# A nanobody against a Bacteroidota HPt domain

The target is an HPt domain-containing protein from unclassified Bacteroidota: MPNQASNQYHLTKLYSFIGEEPGPVKEMVVIFLQSSTELLQDISTGITLQDFEKISKAAHKLKPSLDIFGIDDMYDTIREIELNARNKTNPDLIKQRIDQLENRLKPAILQMREDYSL

The starting binder is a nanobody (VHH): QVQLVESGGGLVQAGGSLRLSCAASESTFSKLAMGWFRQAPGPEREFVATISSSRGYRYYRNSVKGRFTISRDNAKNTVYLQMNNMKPEDTAVYYCAANYRFPGLNEEAFDYWGQGTQVTVSS

Predicted starting complex, target first:
Amino acid sequence: MPNQASNQYHLTKLYSFIGEEPGPVKEMVVIFLQSSTELLQDISTGITLQDFEKISKAAHKLKPSLDIFGIDDMYDTIREIELNARNKTNPDLIKQRIDQLENRLKPAILQMREDYSL
Amino acid sequence: QVQLVESGGGLVQAGGSLRLSCAASESTFSKLAMGWFRQAPGPEREFVATISSSRGYRYYRNSVKGRFTISRDNAKNTVYLQMNNMKPEDTAVYYCAANYRFPGLNEEAFDYWGQGTQVTVSS
Repeated sequence: MPNQASNQYHLTKLYSFIGEEPGPVKEMVVIFLQSSTELLQDISTGITLQDFEKISKAAHKLKPSLDIFGIDDMYDTIREIELNARNKTNPDLIKQRIDQLENRLKPAILQMREDYSL
Repeated sequence: QVQLVESGGGLVQAGGSLRLSCAASESTFSKLAMGWFRQAPGPEREFVATISSSRGYRYYRNSVKGRFTISRDNAKNTVYLQMNNMKPEDTAVYYCAANYRFPGLNEEAFDYWGQGTQVTVSS
């Protein structure tokens, strides 16, 4: 059954916007999983290529998606990634925060895939 | 770099219908997620409807489900909002919004915005 009480994410905010019908909810989960995977890859590529604009844009796009899916404990982390990449400052901090973000998001993404058989 | 121009706003009687259009200047329009937001006096712009870039999945604020329909015409680089059975609480400035690839449900998710068009529903 779709997860209603997972520690890795929650759907309370999504439900407040679009309701709790399983079809539309699962469709949004599919889009989130695809987008978050692509954005994490963009961040990883940006680190490798020292492409701060790619990092900043990917962090910017990821931030509101995390909020909708109840992963708001990463808000400060992703904001720091976005702002420091935009300003091209503190590259060691950016890398540290990206590691934190990945360590938090990969288990959440895996749990969502399992919860929705994706 | 994406420019959005809304049209179709105006005055309508309660229970009436209005159709909003938003023309986009982007040649890769099919890769844009599109949305409509509205702002009444007071709080921030609120989500009304979004449509995804790839399969055209449509998402609606609960208060407009069954009354409003979002659609897109990729050949014309245009997104539409058909608003039926309109109510005085639908009165707002309506904004077209766009974002590459990812539909969102909140204002922060969208990077490109039109100038807005006034919709007024009289009782």

Residues are numbered sequentially along each chain, without an antibody scheme. All structures and binding effects here are model predictions, and experiments might show otherwise.

The site is mostly helical. On the target, F17, I18, M28, I31, P64 and I68 offer hydrophobic surface, while E27, E38, K61 and K63 carry charge. The binder approaches with CDR2, CDR3 and some framework. Each design is compared with the parent sequence, the best one so far.

## 1. R58->I and N106->P

This variant is predicted to lose affinity. In the parent, CDR2's R58 has no steady target contact, while CDR3's N106 rests against target I68. The variant cannot be placed reliably. Proline may distort the loop, but either mutation could be responsible, and both are dropped.

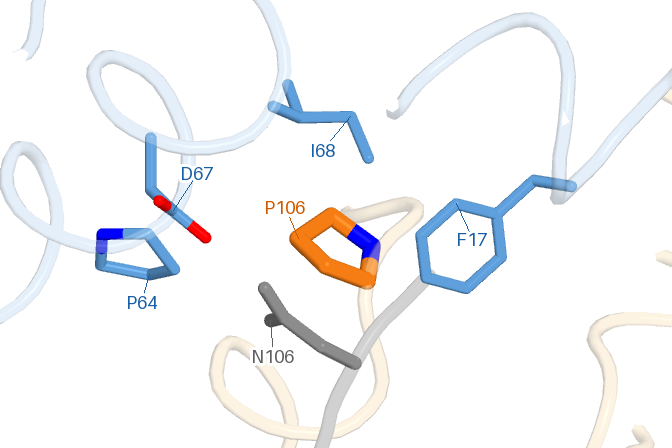
N106->P near target F17, P64, D67 and I68, with the old side chain gray, the new one orange and target residues blue. These views use one predicted model apiece and draw its polar contacts as dashes; the text goes by what most predictions agree on, which may be fewer bonds.

## 2. Y57->L and A109->Q

Introducing these mutations greatly raises predicted affinity. In CDR2, leucine only grazes target E27, which tyrosine lay against. In CDR3, glutamine keeps alanine's contact with target P64 and reaches far enough to hydrogen-bond to S65. Framework N62 also gains a bond to the target's Y15 backbone, though some contacts elsewhere disappear. The credit cannot be divided, and both mutations enter the parent sequence.

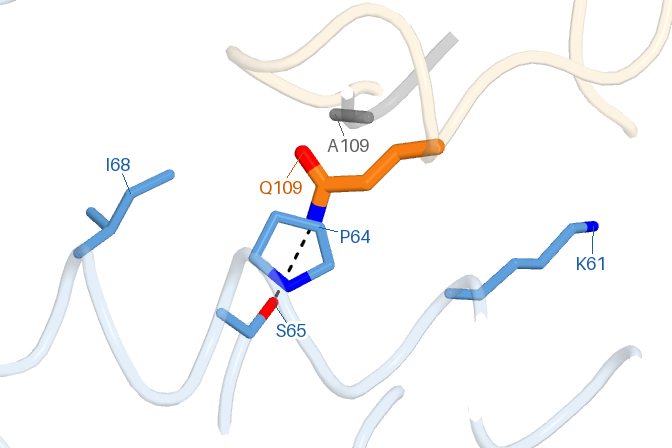
A109->Q near target K61, P64, S65 and I68.

## 3. N99->Q and F102->H

The prediction for this CDR3 pair is a much worse binder. N99 hydrogen-bonds to target K61, and F102 lies across target Q34, S35 and E38. With a longer amide and a more polar ring, no trustworthy complex emerges. We cannot tell which matters, and neither is kept.

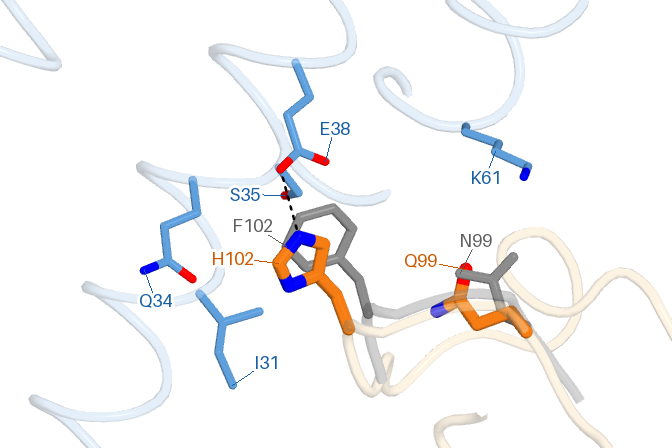
F102->H and N99->Q near target I31, Q34, S35, E38 and K61.

## 4. Y59->D and N99->D

One would expect this variant to bind more weakly than the parent sequence. D99 turns the hydrogen bond with target K61 into a salt bridge. In CDR2, however, D59 retains only target M28, giving up tyrosine's contact with I31 and hydrogen bond to E27. A small acid plausibly suits this partly hydrophobic, partly acidic patch poorly, although its effect is not isolated. Both are discarded.

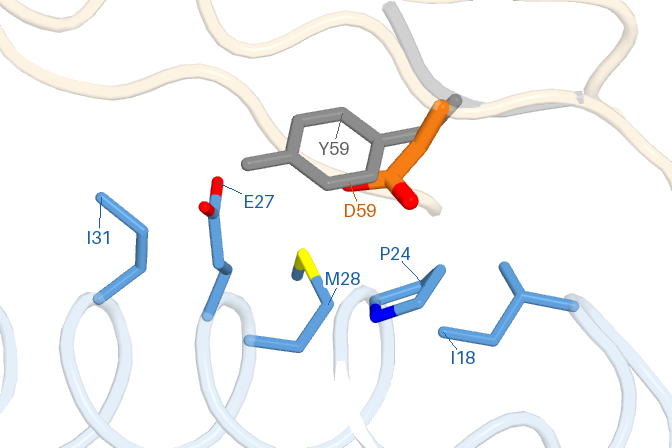
Y59->D near target I18, P24, E27, M28 and I31.

## 5. F102->Y

This variant is predicted to keep roughly the parent's affinity. The ring still meets target Q34 and S35, and its hydroxyl allows a hydrogen bond to E38. That bond may merely replace bonds to water. F102 stays.

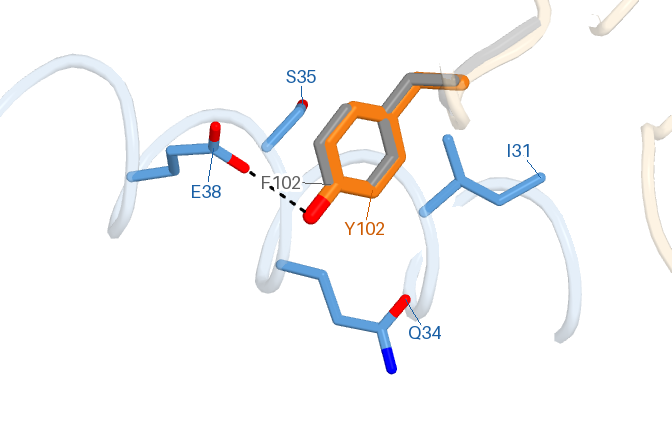
F102->Y near target I31, Q34, S35 and E38.

## 6. N99->R

Introducing this mutation sharply lowers predicted affinity. Asparagine hydrogen-bonds to target K61, whereas the arginine variant has no dependable placement. A long, positive side chain probably crowds and repels the lysine. N99 stays.

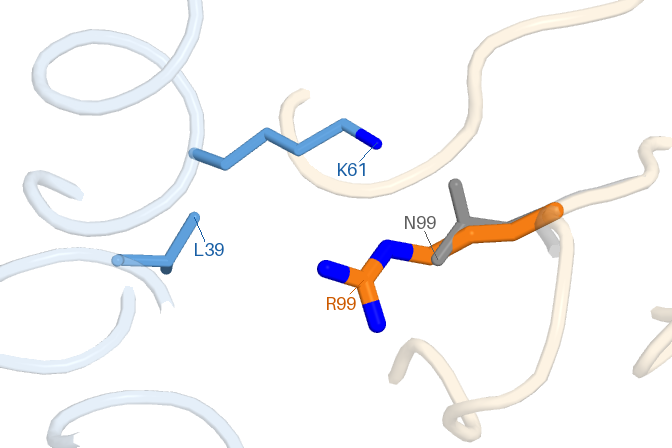
N99->R laid onto the earlier design's pose, near target L39 and K61.

## 7. D111->R

The model marks this as probably a far worse binder. CDR3's D111 forms a salt bridge with target K61, and reversing its charge leaves the binding geometry uncertain. As in design 6, a positive charge beside this lysine seems unwelcome. D111 is retained.

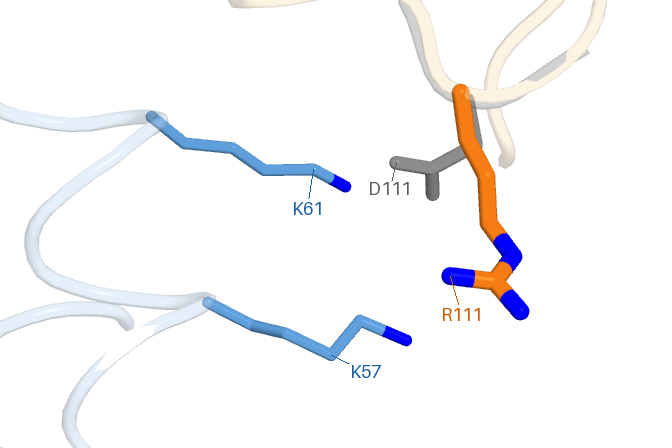
D111->R laid onto the earlier design's pose, near target K57 and K61.

## 8. P103->S and E108->M

One would expect this CDR3 variant to bind more tightly. Serine only brushes target I31, where proline sat more closely. Methionine gives up glutamate's salt bridge to target K63 but lies along H60, K63 and P64, so nonpolar contact may compensate. Binder R55 also gains a salt bridge to target E27. Neither mutation is tested alone, and both join the parent sequence.

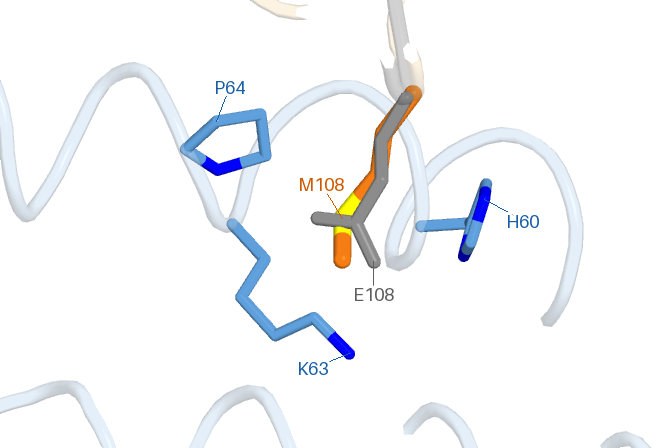
E108->M near target H60, K63 and P64.

## 9. Y59->W

This variant is predicted to gain a great deal of affinity. Tryptophan keeps tyrosine's contacts with target E27, M28 and I31, extends to I18 and P24, and hydrogen-bonds to the P24 backbone. The larger ring appears to cover the hydrophobic patch better while satisfying its own polar NH. W59 is carried forward.

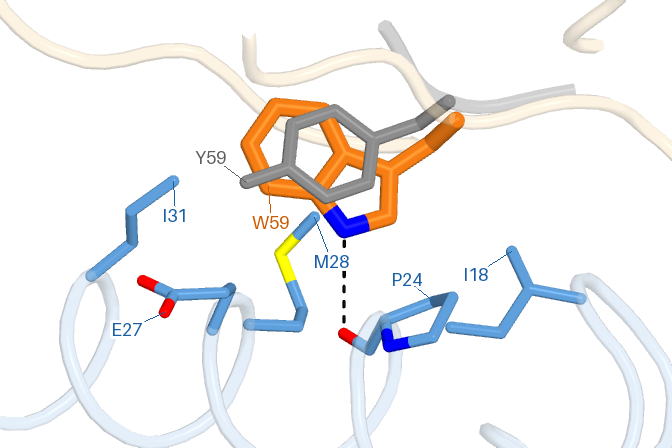
Y59->W near target I18, P24, E27, M28 and I31.

## 10. F102->D

Introducing this mutation leaves predicted affinity about the same. Aspartate gives up the ring's contacts with target Q34, S35 and E38 and touches I31 instead. Neighboring binder R101 gains a salt bridge to target D42, which may offset the loss. The parent keeps F102.

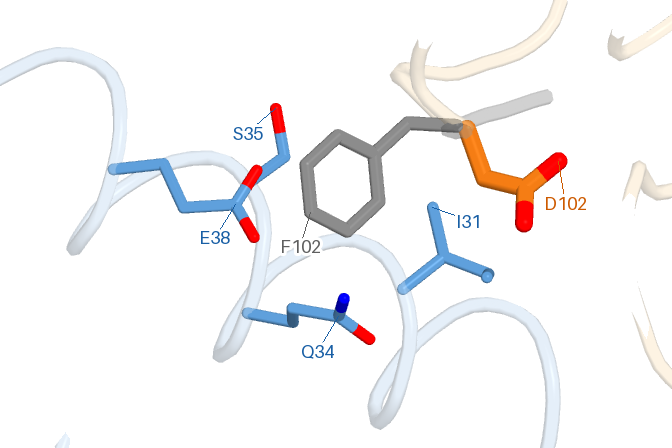
F102->D near target I31, Q34, S35 and E38.

## 11. L105->Q

The forecast here is a much poorer binder. CDR3's L105 nestles among target F17, I18 and M28, and with glutamine the model finds no convincing arrangement. Burying an amide among these nonpolar groups is probably costly. L105 stays.

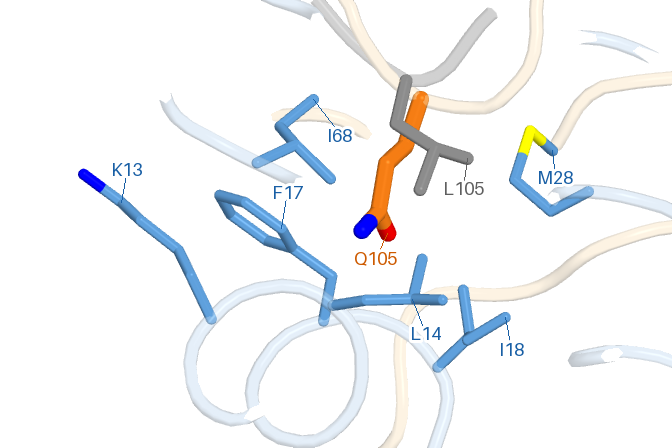
L105->Q laid onto the earlier design's pose, near target L14, F17, I18, M28 and I68.

## 12. N106->L

One would expect this variant to bind more weakly. Asparagine touches target P64, and leucine adds F17 and I68, while binder M108 loses target K63. The contacts do not readily explain the decline, and touching more residues is no guarantee of improvement. N106 is retained.

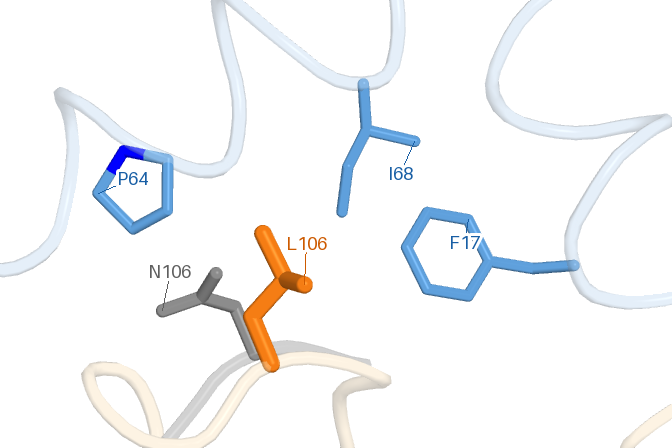
N106->L near target F17, P64 and I68.

## 13. S103->G

This variant is predicted to hold about the same affinity. Serine scarcely reaches target I31 and glycine has no lasting contact, suggesting that this side chain contributes little. S103 remains.

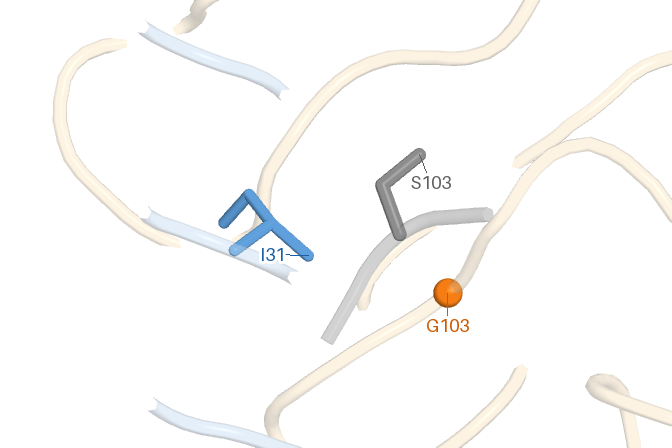
S103->G near target I31.

## 14. R101->K

Introducing this CDR3 mutation roughly preserves predicted affinity. Either residue forms a salt bridge with target E38, so the charge may matter more than its shape. The parent keeps R101.

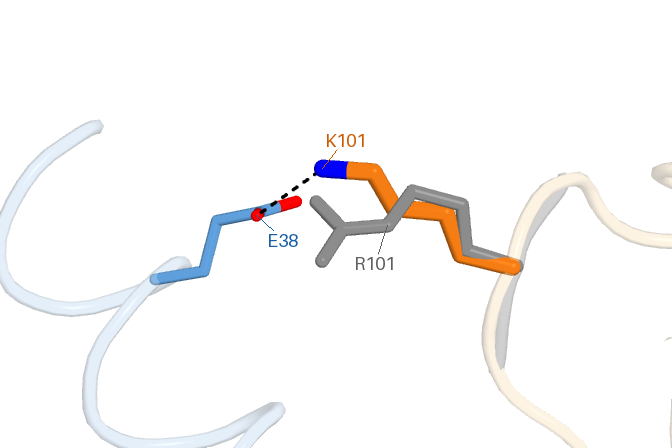
R101->K near target E38.

## 15. Q109->L

By prediction, this is probably a worse binder. Leucine keeps contact with target P64 and touches K61, but cannot make glutamine's hydrogen bond to S65. That bond may be valuable, although binder F102 and M108 also lose contacts. Q109 stays.

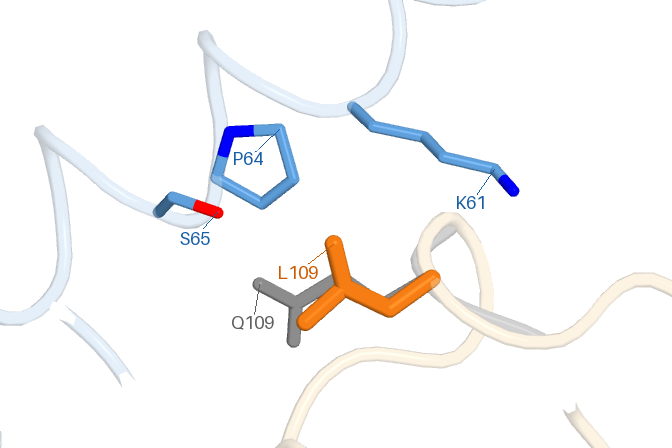
Q109->L near target K61, P64 and S65.

## 16. F102->T

One would expect this variant to bind less tightly. Threonine retains target S35 but loses Q34 and E38. Losing the ring cannot be the whole explanation, since aspartate is tolerated. Perhaps threonine lacks the compensating contacts seen in design 10. F102 stays.

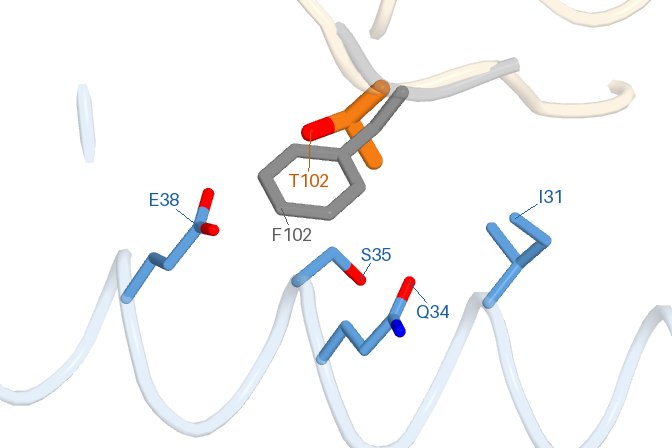
F102->T near target I31, Q34, S35 and E38.

## 17. W59->Y and M108->E

This variant is predicted to lose much of its affinity. Both positions return to their starting residues. Tyrosine gives up target I18 and P24, including the backbone hydrogen bond, and glutamate touches only H60, without recovering its salt bridge to K63. Design 9 suggests that losing tryptophan matters, but the share of position 108 is unknown. Neither reversal is kept.

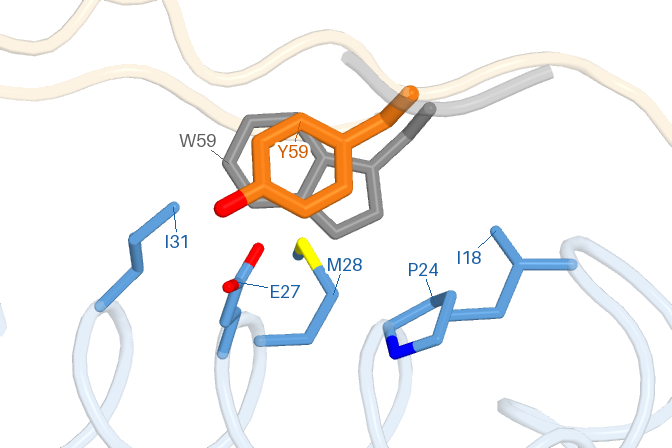
W59->Y near target I18, P24, E27, M28 and I31.

## What this target wants

Design 9 is the best overall, carrying Y57->L, Y59->W, P103->S, E108->M and A109->Q. Its interface is modelled with confidence, and it is predicted to bind far better than the start.

Its sequence is: QVQLVESGGGLVQAGGSLRLSCAASESTFSKLAMGWFRQAPGPEREFVATISSSRGLRWYRNSVKGRFTISRDNAKNTVYLQMNNMKPEDTAVYYCAANYRFSGLNEMQFDYWGQGTQVTVSS

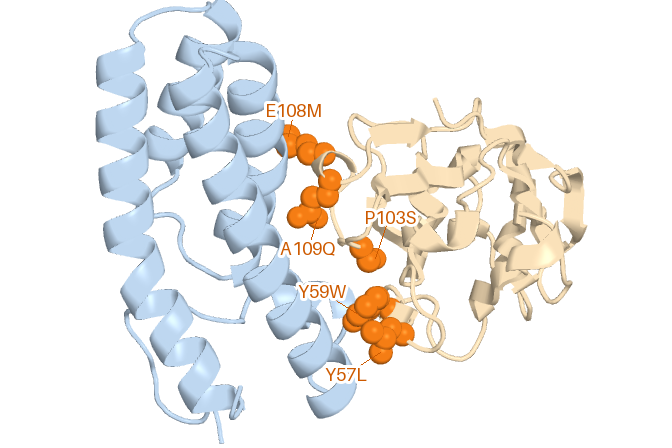
The whole final complex, with the target pale blue, the binder pale orange and side chains that differ from the start as orange spheres.

The predictions favor hydrophobic coverage from two binder positions: tryptophan at 59, spanning target I18, P24, M28 and I31, and leucine at 105, against target F17, I18 and M28. Near target K61 they favor the binder's small amide N99 and acidic D111. Around target P64 they favor N106 and a hydrogen-bonding Q109, along with M108, whose support comes only from paired mutations. Framework N62 and K65 hydrogen-bond to the target backbone, but their importance is untested.

There is more freedom elsewhere on the binder. Position 101 accepts arginine or lysine opposite target E38, 103 accepts serine or glycine, and 102 accepts phenylalanine, tyrosine or aspartate, though threonine fares worse. The predictions argue against arginine beside target K61, a polar amide at binder position 105, a smaller side chain at 59, and leucine in place of the binder's amides at 106 and 109.